# Substitutions in a minibinder against a Prevotella Lcl C-terminal domain-containing protein

Target sequence: MKKFFLMALSFIFVGTVGNAKVTGNENDAKTPDGVEAVDLGLSVKWANMNVGATKDSGFGSYFAWGEIKPKKFYSWGTYIWSKGDSQFLLKYSTTDRKIQLTPSDDAARANWGGEWRIPTVDECEELVDPDKCSWEWTTKDGVNGYKVTGKKTGNSIFLPITGFRFYGDVQFRAINGIYWSSTLYSGNPNKAWCIEFDFSDVNVHFGKLSSNRFSGRCIRAVR

Starting binder sequence: MKIEIDFRSQPEYISEVIRQLEDFKKKYGKISFELEDGGKLIVELKDDNKEIQLKLYRLLRKYL

The two are predicted to dock like this:
Amino acid sequence: MKKFFLMALSFIFVGTVGNAKVTGNENDAKTPDGVEAVDLGLSVKWANMNVGATKDSGFGSYFAWGEIKPKKFYSWGTYIWSKGDSQFLLKYSTTDRKIQLTPSDDAARANWGGEWRIPTVDECEELVDPDKCSWEWTTKDGVNGYKVTGKKTGNSIFLPITGFRFYGDVQFRAINGIYWSSTLYSGNPNKAWCIEFDFSDVNVHFGKLSSNRFSGRCIRAVR
Amino acid sequence: MKIEIDFRSQPEYISEVIRQLEDFKKKYGKISFELEDGGKLIVELKDDNKEIQLKLYRLLRKYL
Repeated sequence: MKKFFLMALSFIFVGTVGNAKVTGNENDAKTPDGVEAVDLGLSVKWANMNVGATKDSGFGSYFAWGEIKPKKFYSWGTYIWSKGDSQFLLKYSTTDRKIQLTPSDDAARANWGGEWRIPTVDECEELVDPDKCSWEWTTKDGVNGYKVTGKKTGNSIFLPITGFRFYGDVQFRAINGIYWSSTLYSGNPNKAWCIEFDFSDVNVHFGKLSSNRFSGRCIRAVR
Repeated sequence: MKIEIDFRSQPEYISEVIRQLEDFKKKYGKISFELEDGGKLIVELKDDNKEIQLKLYRLLRKYL
């Protein structure tokens, strides 16, 4: 999708490429070398690294929810799916009844291609379920995070403490990791579900959280 | 740490967050905050204790 960029931002007028919505724009997407789908014994396999990272300890890129490119400033004013105001959502609103990101709005799909996608909130809940995965605070390549091990398979992934982007800066990178799901929050369409987890070598706190869609969060893809 | 939150699109929360930050300051002491013209809130925490930094995150996260 090298460019369905400009006019495609209105999308209504280009439903083309749509084709039907032709997927030719995915010809540029490629799964990076070293990305693996790890079997944690869950309903889907989880990537060994974040979207935009070059290795498993990398933070990767930060994406606003439903955007496929990172940017320098994250606000309602720069959010692609609003008209500068949280009251004027262009997609994923109460009127269009869309609650899961479509493939064209899925940053994992758009950047890695293939069957990669952002996990749904239900898939994220599997990852944080203590009956299914264990979470161990650790450091990898000097980066703090959690080793997450699937109890059925014994295989693991590493999730760095990423912080998030809010306006122009990365905030709370030493304190909190937070990752998008593909699922809109049903209680307020300005928000979408993510999972979060705090630093702690004593008390691990993890669970789901609804967050403003305009904020930049990291993505751990599934397939 | 230093955090800026722009409440221009949600000004109705300003008084609540100020009250919460005043309570936080009573308990932990090493925080300053200032509301600038037009609703930009600047918060500075001069405490290296990560548990206290986490409490500040949890206070602010619903505005993030």

The target is an Lcl C-terminal domain-containing protein from an unclassified Prevotella, possibly a single domain of it. The site combines hydrophobic side chains (F164, F166, F172, I175, F199) with polar and acidic ones (N176, E196, D198). The 64-residue binder meets it mainly through helix 2, with further contacts from both ends of the chain.

All structures and binding outcomes here are computed predictions, and none comes from an assay. Each mutant is built on the working design, the best-ranked sequence up to that point. Substitutions always refer to the binder.

## I3H + S9V + Y57V

Binder I3, in strand 1, rests on target F172, while loop residue S9 has no steady partner. Y57, in helix 2, lies against target F164, F172 and N176 and hydrogen-bonds to N176 and E196. The mutant ranks far lower than the starting design. No reliable binding mode emerges, plausibly because valine lacks tyrosine's ring and hydroxyl, although the other substitutions may contribute.

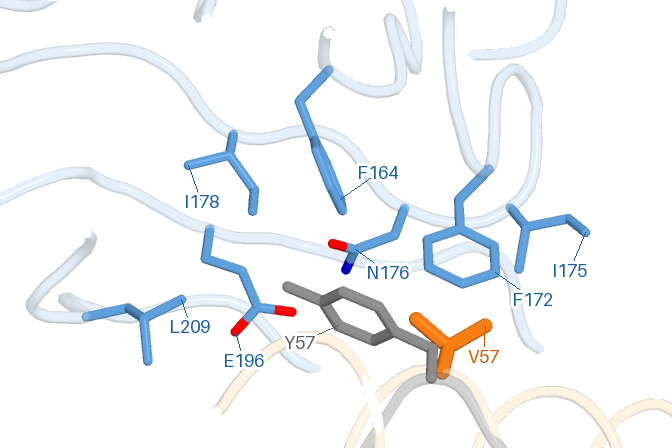
Y57V near target F164, F172, N176 and E196, with the old side chain gray, the new one orange and target residues blue. Here and below, any dashes link polar atoms that lie close in one sampled model; the discussion ignores those that don't recur across predictions.

## E51A + R58K

In helix 2, E51 touches target F199 and R58 forms a salt bridge with target D198. The ranking is essentially unchanged, so the starting design stays. A51 only grazes F199 and binder I3 leaves target F172, while the binder's L64 backbone gains a hydrogen bond to target R217. K58 keeps the salt bridge, suggesting that either positive side chain serves.

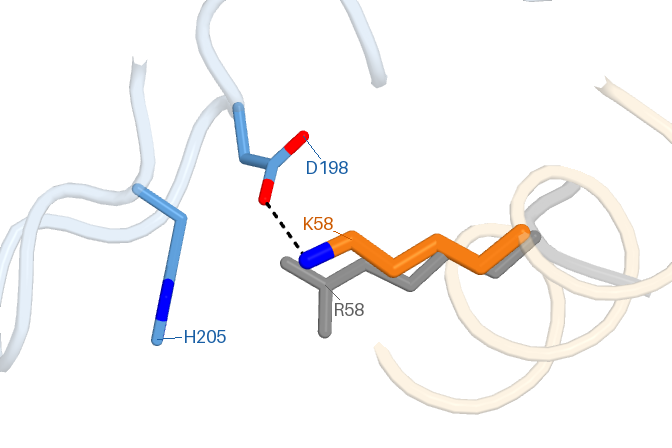
R58K beside target D198 and H205.

## D6M + L54H

D6, in strand 1, skims target Y167, and L54, in helix 2, sits against target I175, D198 and F199. The calculation disfavors the pair. M6 gains packing and a backbone hydrogen bond with Y167, and H54 keeps leucine's neighbors while hydrogen-bonding to D198. These added contacts do not explain the decline, though a polar ring may be costly between I175 and F199.

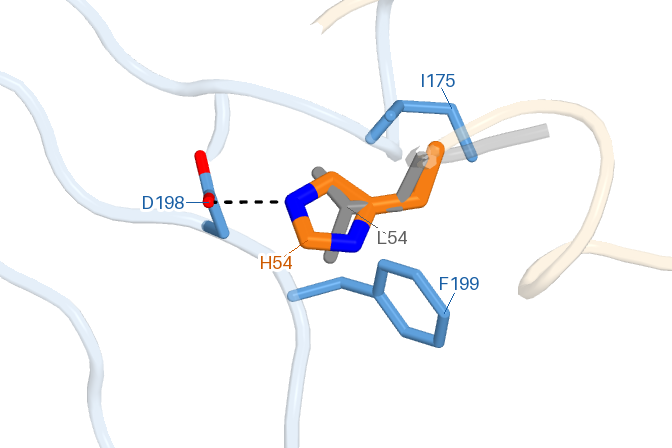
L54H among target I175, D198 and F199.

## K50W + Y57S

K50, in helix 2, lies along target I175 and F199, and Y57 links the target's F164 and F172 rings with N176 and E196. This mutant ranks lower. The binder shifts, W50 retains only F199, and S57 scarcely reaches I175 and N176. Serine is probably too short to replace tyrosine, despite its hydroxyl.

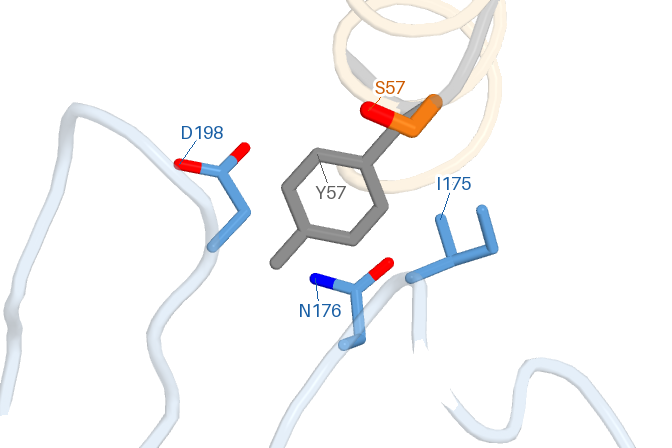
Y57S near target I175, N176 and D198, with the old binder laid onto the new pose.

## E4V + L54F + R58Y

E4, in strand 1, brushes target F166 and Y167. L54 contacts target I175, D198 and F199, and R58 pairs with D198. The combination is disfavored by the calculation. V4 settles against Y167, but F54 loses F199 and Y58 finds no lasting partner. The missing salt bridge or a poorer fit at position 54 could account for the drop.

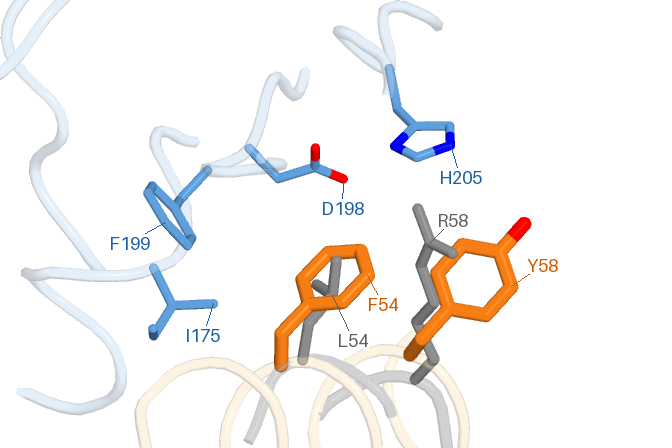
L54F and R58Y with target I175, D198, F199 and H205.

## E4M + Y57V

E4 has only marginal contact with target F166 and Y167, whereas Y57 packs on the target and hydrogen-bonds to its N176 and E196. The result ranks far lower. M4 reaches Y167, and V57 still touches target F172 and N176, but the contact with target F164 and tyrosine's hydrogen bonds disappear. Binder K50 and L54 also leave target F199, suggesting that Y57 helps seat the helix.

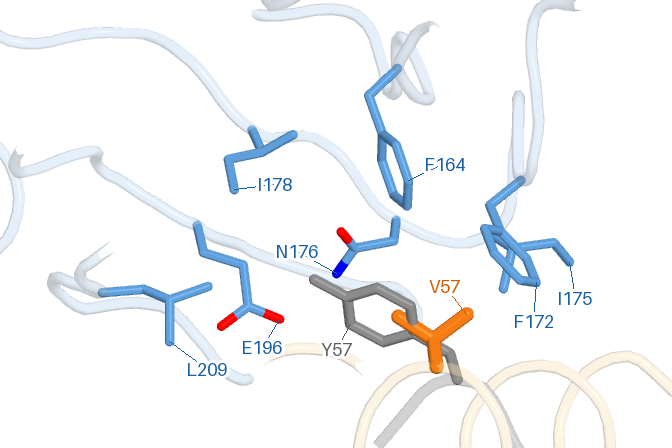
Y57V facing target F164, F172, N176 and E196.

## K62E + L64F

K62, in helix 2, lightly touches target K191. The terminal L64 rests on target F164 and F166, with its backbone hydrogen-bonded to target N212. This mutant ranks higher and becomes the working design.

F64 contacts target F172 as well as F164 and F166, and its backbone now bonds to target S215 and R217. A phenyl ring likely fills this aromatic cluster better than leucine. E62 only grazes K191 and N212, but may relieve repulsion from the target lysine. The two effects cannot be separated.

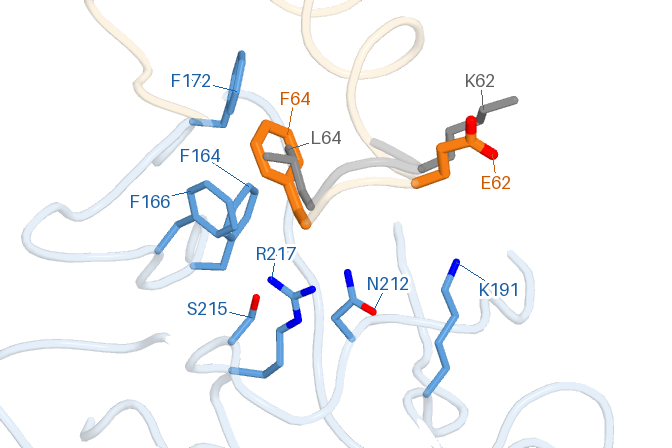
L64F and K62E with target F164, F166, F172, K191, S215 and R217.

## D6T + R8K + S9I

In the new working design, D6 lies against target Y167 and bonds to it through the backbone. R8, also in strand 1, and the adjoining S9 have no steady target contact. The calculation favors this mutant, and all three substitutions are carried forward.

K8 now makes the backbone hydrogen bond to Y167, T6 recedes, and I9 stays off the target. The binder's backbone bond to target Q171 passes from K2 to E4. Binder I5 gains target F172 as M1 loses it, and binder F7 gains target F166. The strand appears to settle into a better alignment, although no one substitution can be credited.

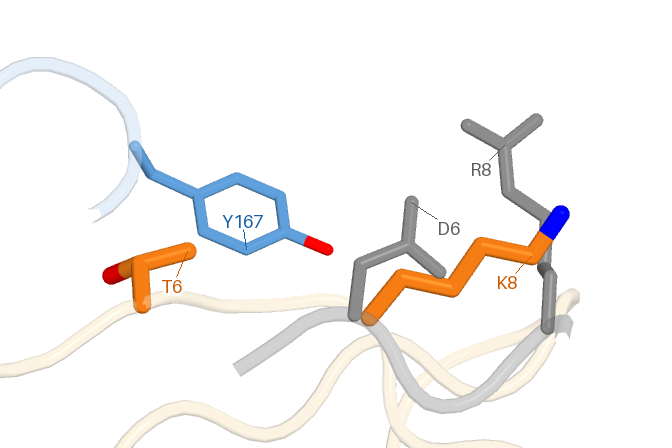
D6T and R8K beside target Y167, with the old binder laid onto the new pose.

## L56I + R58W + F64M

L56, in helix 2, touches target F172, R58 pairs with target D198, and F64 occupies the aromatic cluster. The mutant ranks far below the working design. I56 loses its contact, and W58 trades the salt bridge for target E196, H205 and L209. M64 stays in the cluster, but its backbone bonds to target N212, and binder F7 and K8 release target Y167. The new contacts apparently cannot offset these losses.

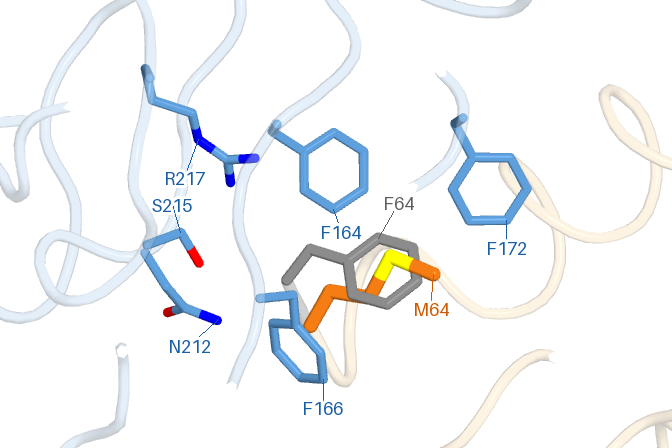
F64M among target F164, F166, F172 and N212.

## E51K + R58K

E51 leans on target F199, and R58 is paired with target D198. The calculation shows no clear preference, and the working design is retained. Both lysines preserve those contacts. Together with the earlier alanine mutant, this suggests that charge matters little at position 51.

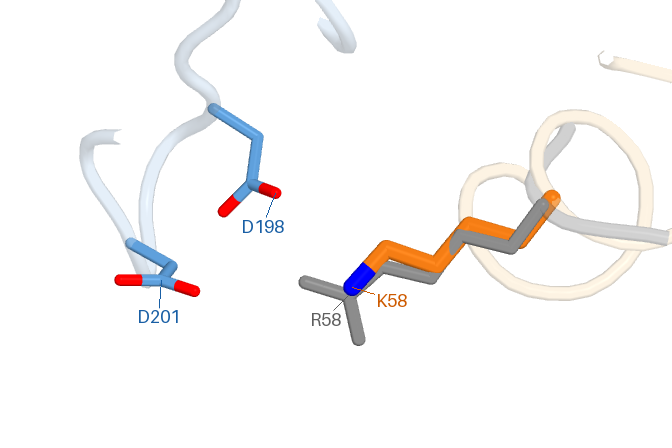
R58K near target D198 and D201.

## E51P + Y57R + E62K

Along helix 2, E51 contacts target F199, Y57 engages target F164, F172, N176 and E196, and E62 skirts target K191 and N212. The set is strongly disfavored. The binder cannot be placed with confidence. Proline may distort the helix, arginine cannot reproduce tyrosine's packing, and K62 returns a positive charge near K191.

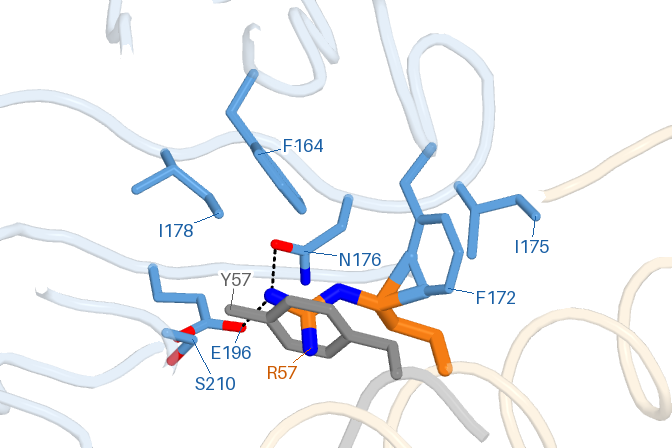
Y57R with target F164, F172, N176 and E196.

## F7Y + F64N

F7, in strand 1, rests on target F166 and Y167, while F64 contacts target F164, F166 and F172. The mutant ranks much lower. Each new residue keeps only F166, the terminal backbone bonds vanish, and binder I5, K8 and L56 also lose contacts. Small, polar asparagine is probably a poor match for the cluster, though the added hydroxyl at position 7 may also matter.

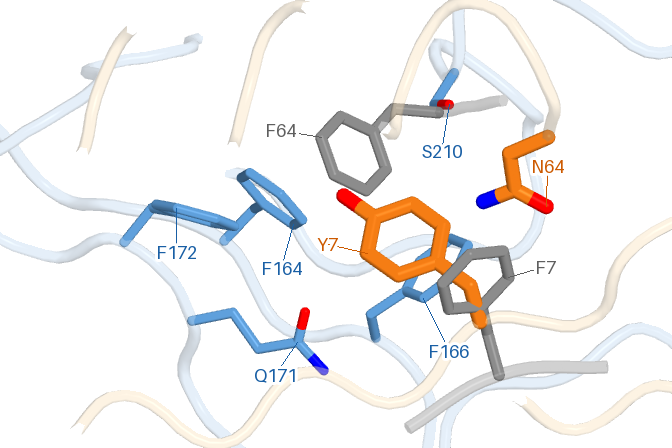
F64N and F7Y near target F164, F166 and F172, with the old binder laid onto the new pose.

## K8L + Y57E

The K8 backbone hydrogen-bonds to target Y167, and Y57 to target N176 and E196. The calculation heavily disfavors this pair. It yields no dependable pose. Glutamate would remove the aromatic packing and bring a negative charge close to E196, a likely source of repulsion.

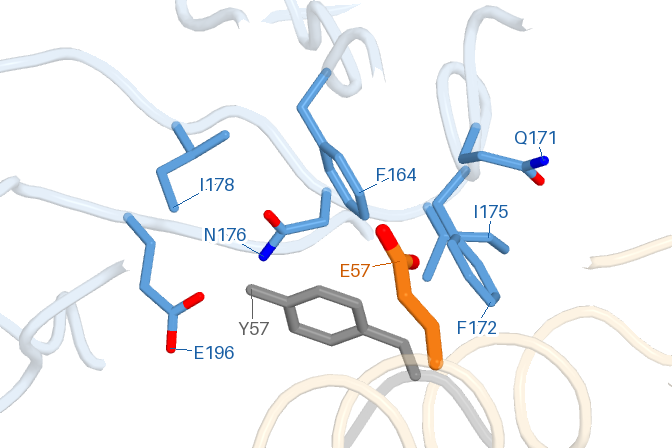
Y57E near target F164, F172, N176 and E196, with the mutant laid onto the earlier design's pose.

## F7V + K50G + E62K

F7 contacts target F166 and Y167, K50 spans target I175 and F199, and E62 sits at the edge of target K191 and N212. The ranking falls sharply. The binding mode is uncertain, so contacts offer no explanation. Valine and glycine both reduce the surface available for packing, and glycine may also loosen helix 2.

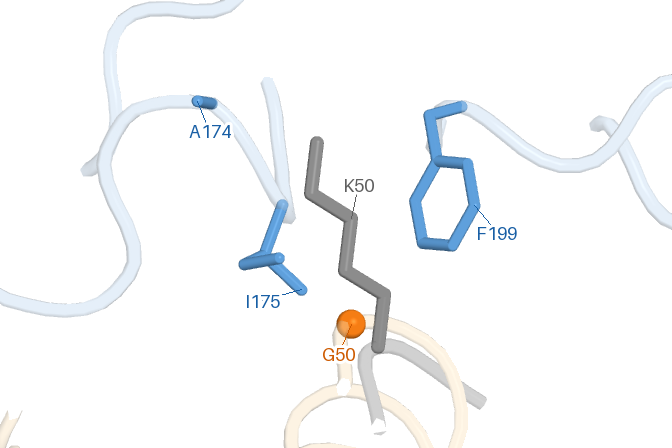
K50G beside target A174, I175 and F199.

## I5P + K8R + Y57R

I5, in strand 1, lies against target F166 and F172, K8 bonds to target Y167, and Y57 bridges the aromatic and polar parts of the site. This mutant ranks far lower. No trustworthy complex is predicted. Besides the loss of tyrosine, proline may disrupt the strand because it lacks a backbone NH.

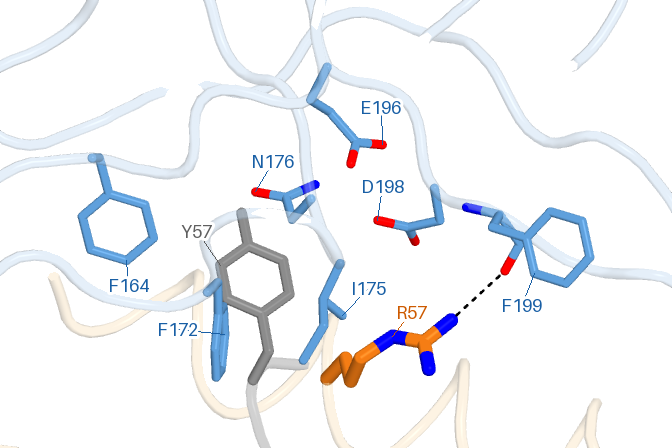
Y57R among target F164, F172, N176, E196 and D198.

## I5H + F64Y

I5 and F64 share target F166 and F172, and F64 also reaches target F164. The pair is strongly disfavored by the calculation. H5 keeps only F172. Y64 remains in the cluster, but its backbone bonds move from target S215 and R217 to N212, and binder F7 and K8 lose target Y167. Added polarity at either position may unsettle this hydrophobic patch.

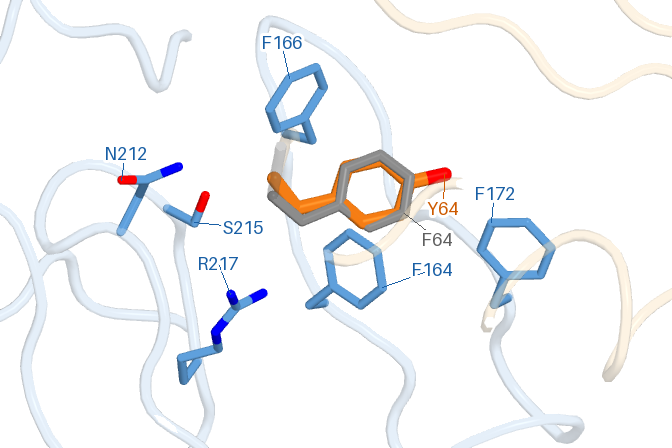
F64Y with target F164, F166, F172, N212, S215 and R217.

## K8F + E51K + R61K

K8 bonds to target Y167 and E51 touches target F199. R61, in helix 2, forms a salt bridge with target E196 and rests on target L209. The mutant ranks far below the working design. Its placement is unresolved. Since E51K is tolerated in an earlier mutant, K8F or R61K is the likelier cause. Lysine keeps the charge at position 61 but lacks arginine's reach and flat hydrogen-bonding group.

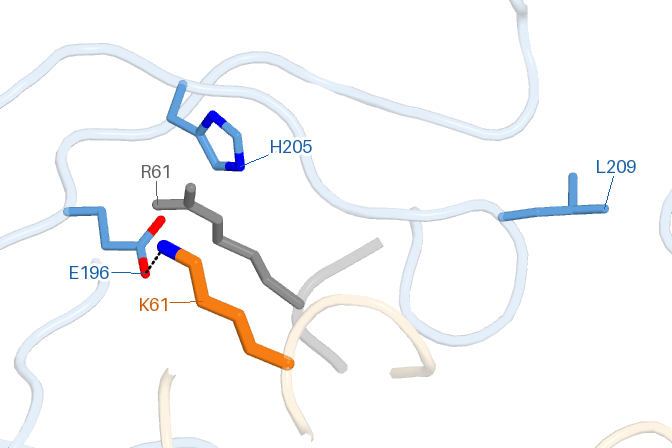
R61K near target E196, H205 and L209.

## K8P + I18L

K8 holds target Y167 through its backbone, while I18, in helix 1, has no regular target contact. The mutant ranks lower. P8 touches Y167 without the hydrogen bond, binder E4 loses its bond to target Q171, and L18 stays off the interface. Proline's constrained backbone is the probable cause, although an internal effect of L18 is possible.

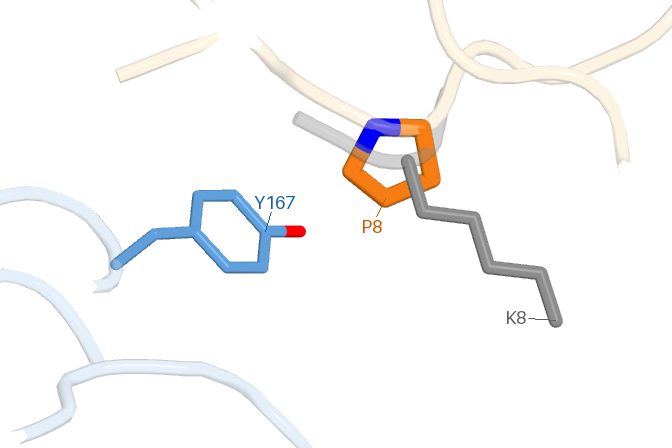
K8P beside target Y167.

## Final design: D6T + R8K + S9I + K62E + L64F

The best design overall ranks far higher than the start, and its interface is predicted with confidence.

Final sequence: MKIEITFKIQPEYISEVIRQLEDFKKKYGKISFELEDGGKLIVELKDDNKEIQLKLYRLLREYF

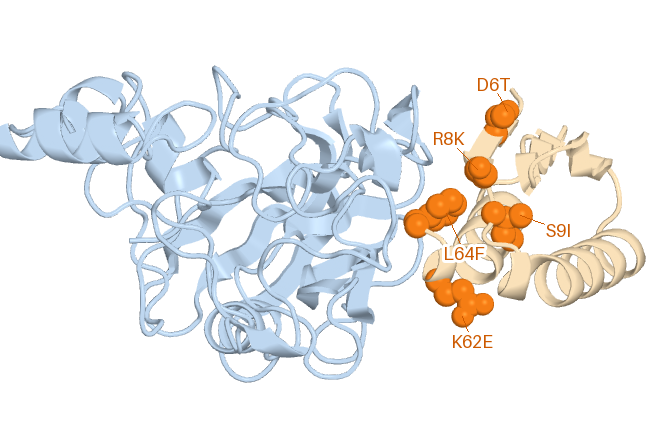
The final complex, with the target pale blue, the binder pale orange and side chains that differ from the start as orange spheres.

## What the predictions favor at this target

Every mutant combines substitutions, so preferences at single positions are inferred. On binder helix 2, the predictions favor Y57, whose ring meets target F164 and F172 while its hydroxyl can bond to N176 and E196. Every mutant replacing it ranks lower. They also favor positive partners for the target's acids: arginine or lysine at 58 for D198, and arginine at 61 for E196. Binder L54 and the long K50 side chain cover target I175 and F199, while position 51 accepts glutamate, alanine or lysine.

Around the target's aromatic cluster, the calculation prefers nonpolar binder residues: F64, supported by I5, F7 and L56. Strand 1 fares best with backbone hydrogen bonds from E4 and K8 to target Q171 and Y167, an arrangement that appears with T6, K8 and I9. Binder E62 may help near target K191.

The predictions argue against polar groups at binder positions 5, 7 and 64, rings at 54 and 58, and proline or glycine within the contacting strand and helix. They favor keeping the aromatic packing, salt bridges and backbone bonds together over simply adding contacts.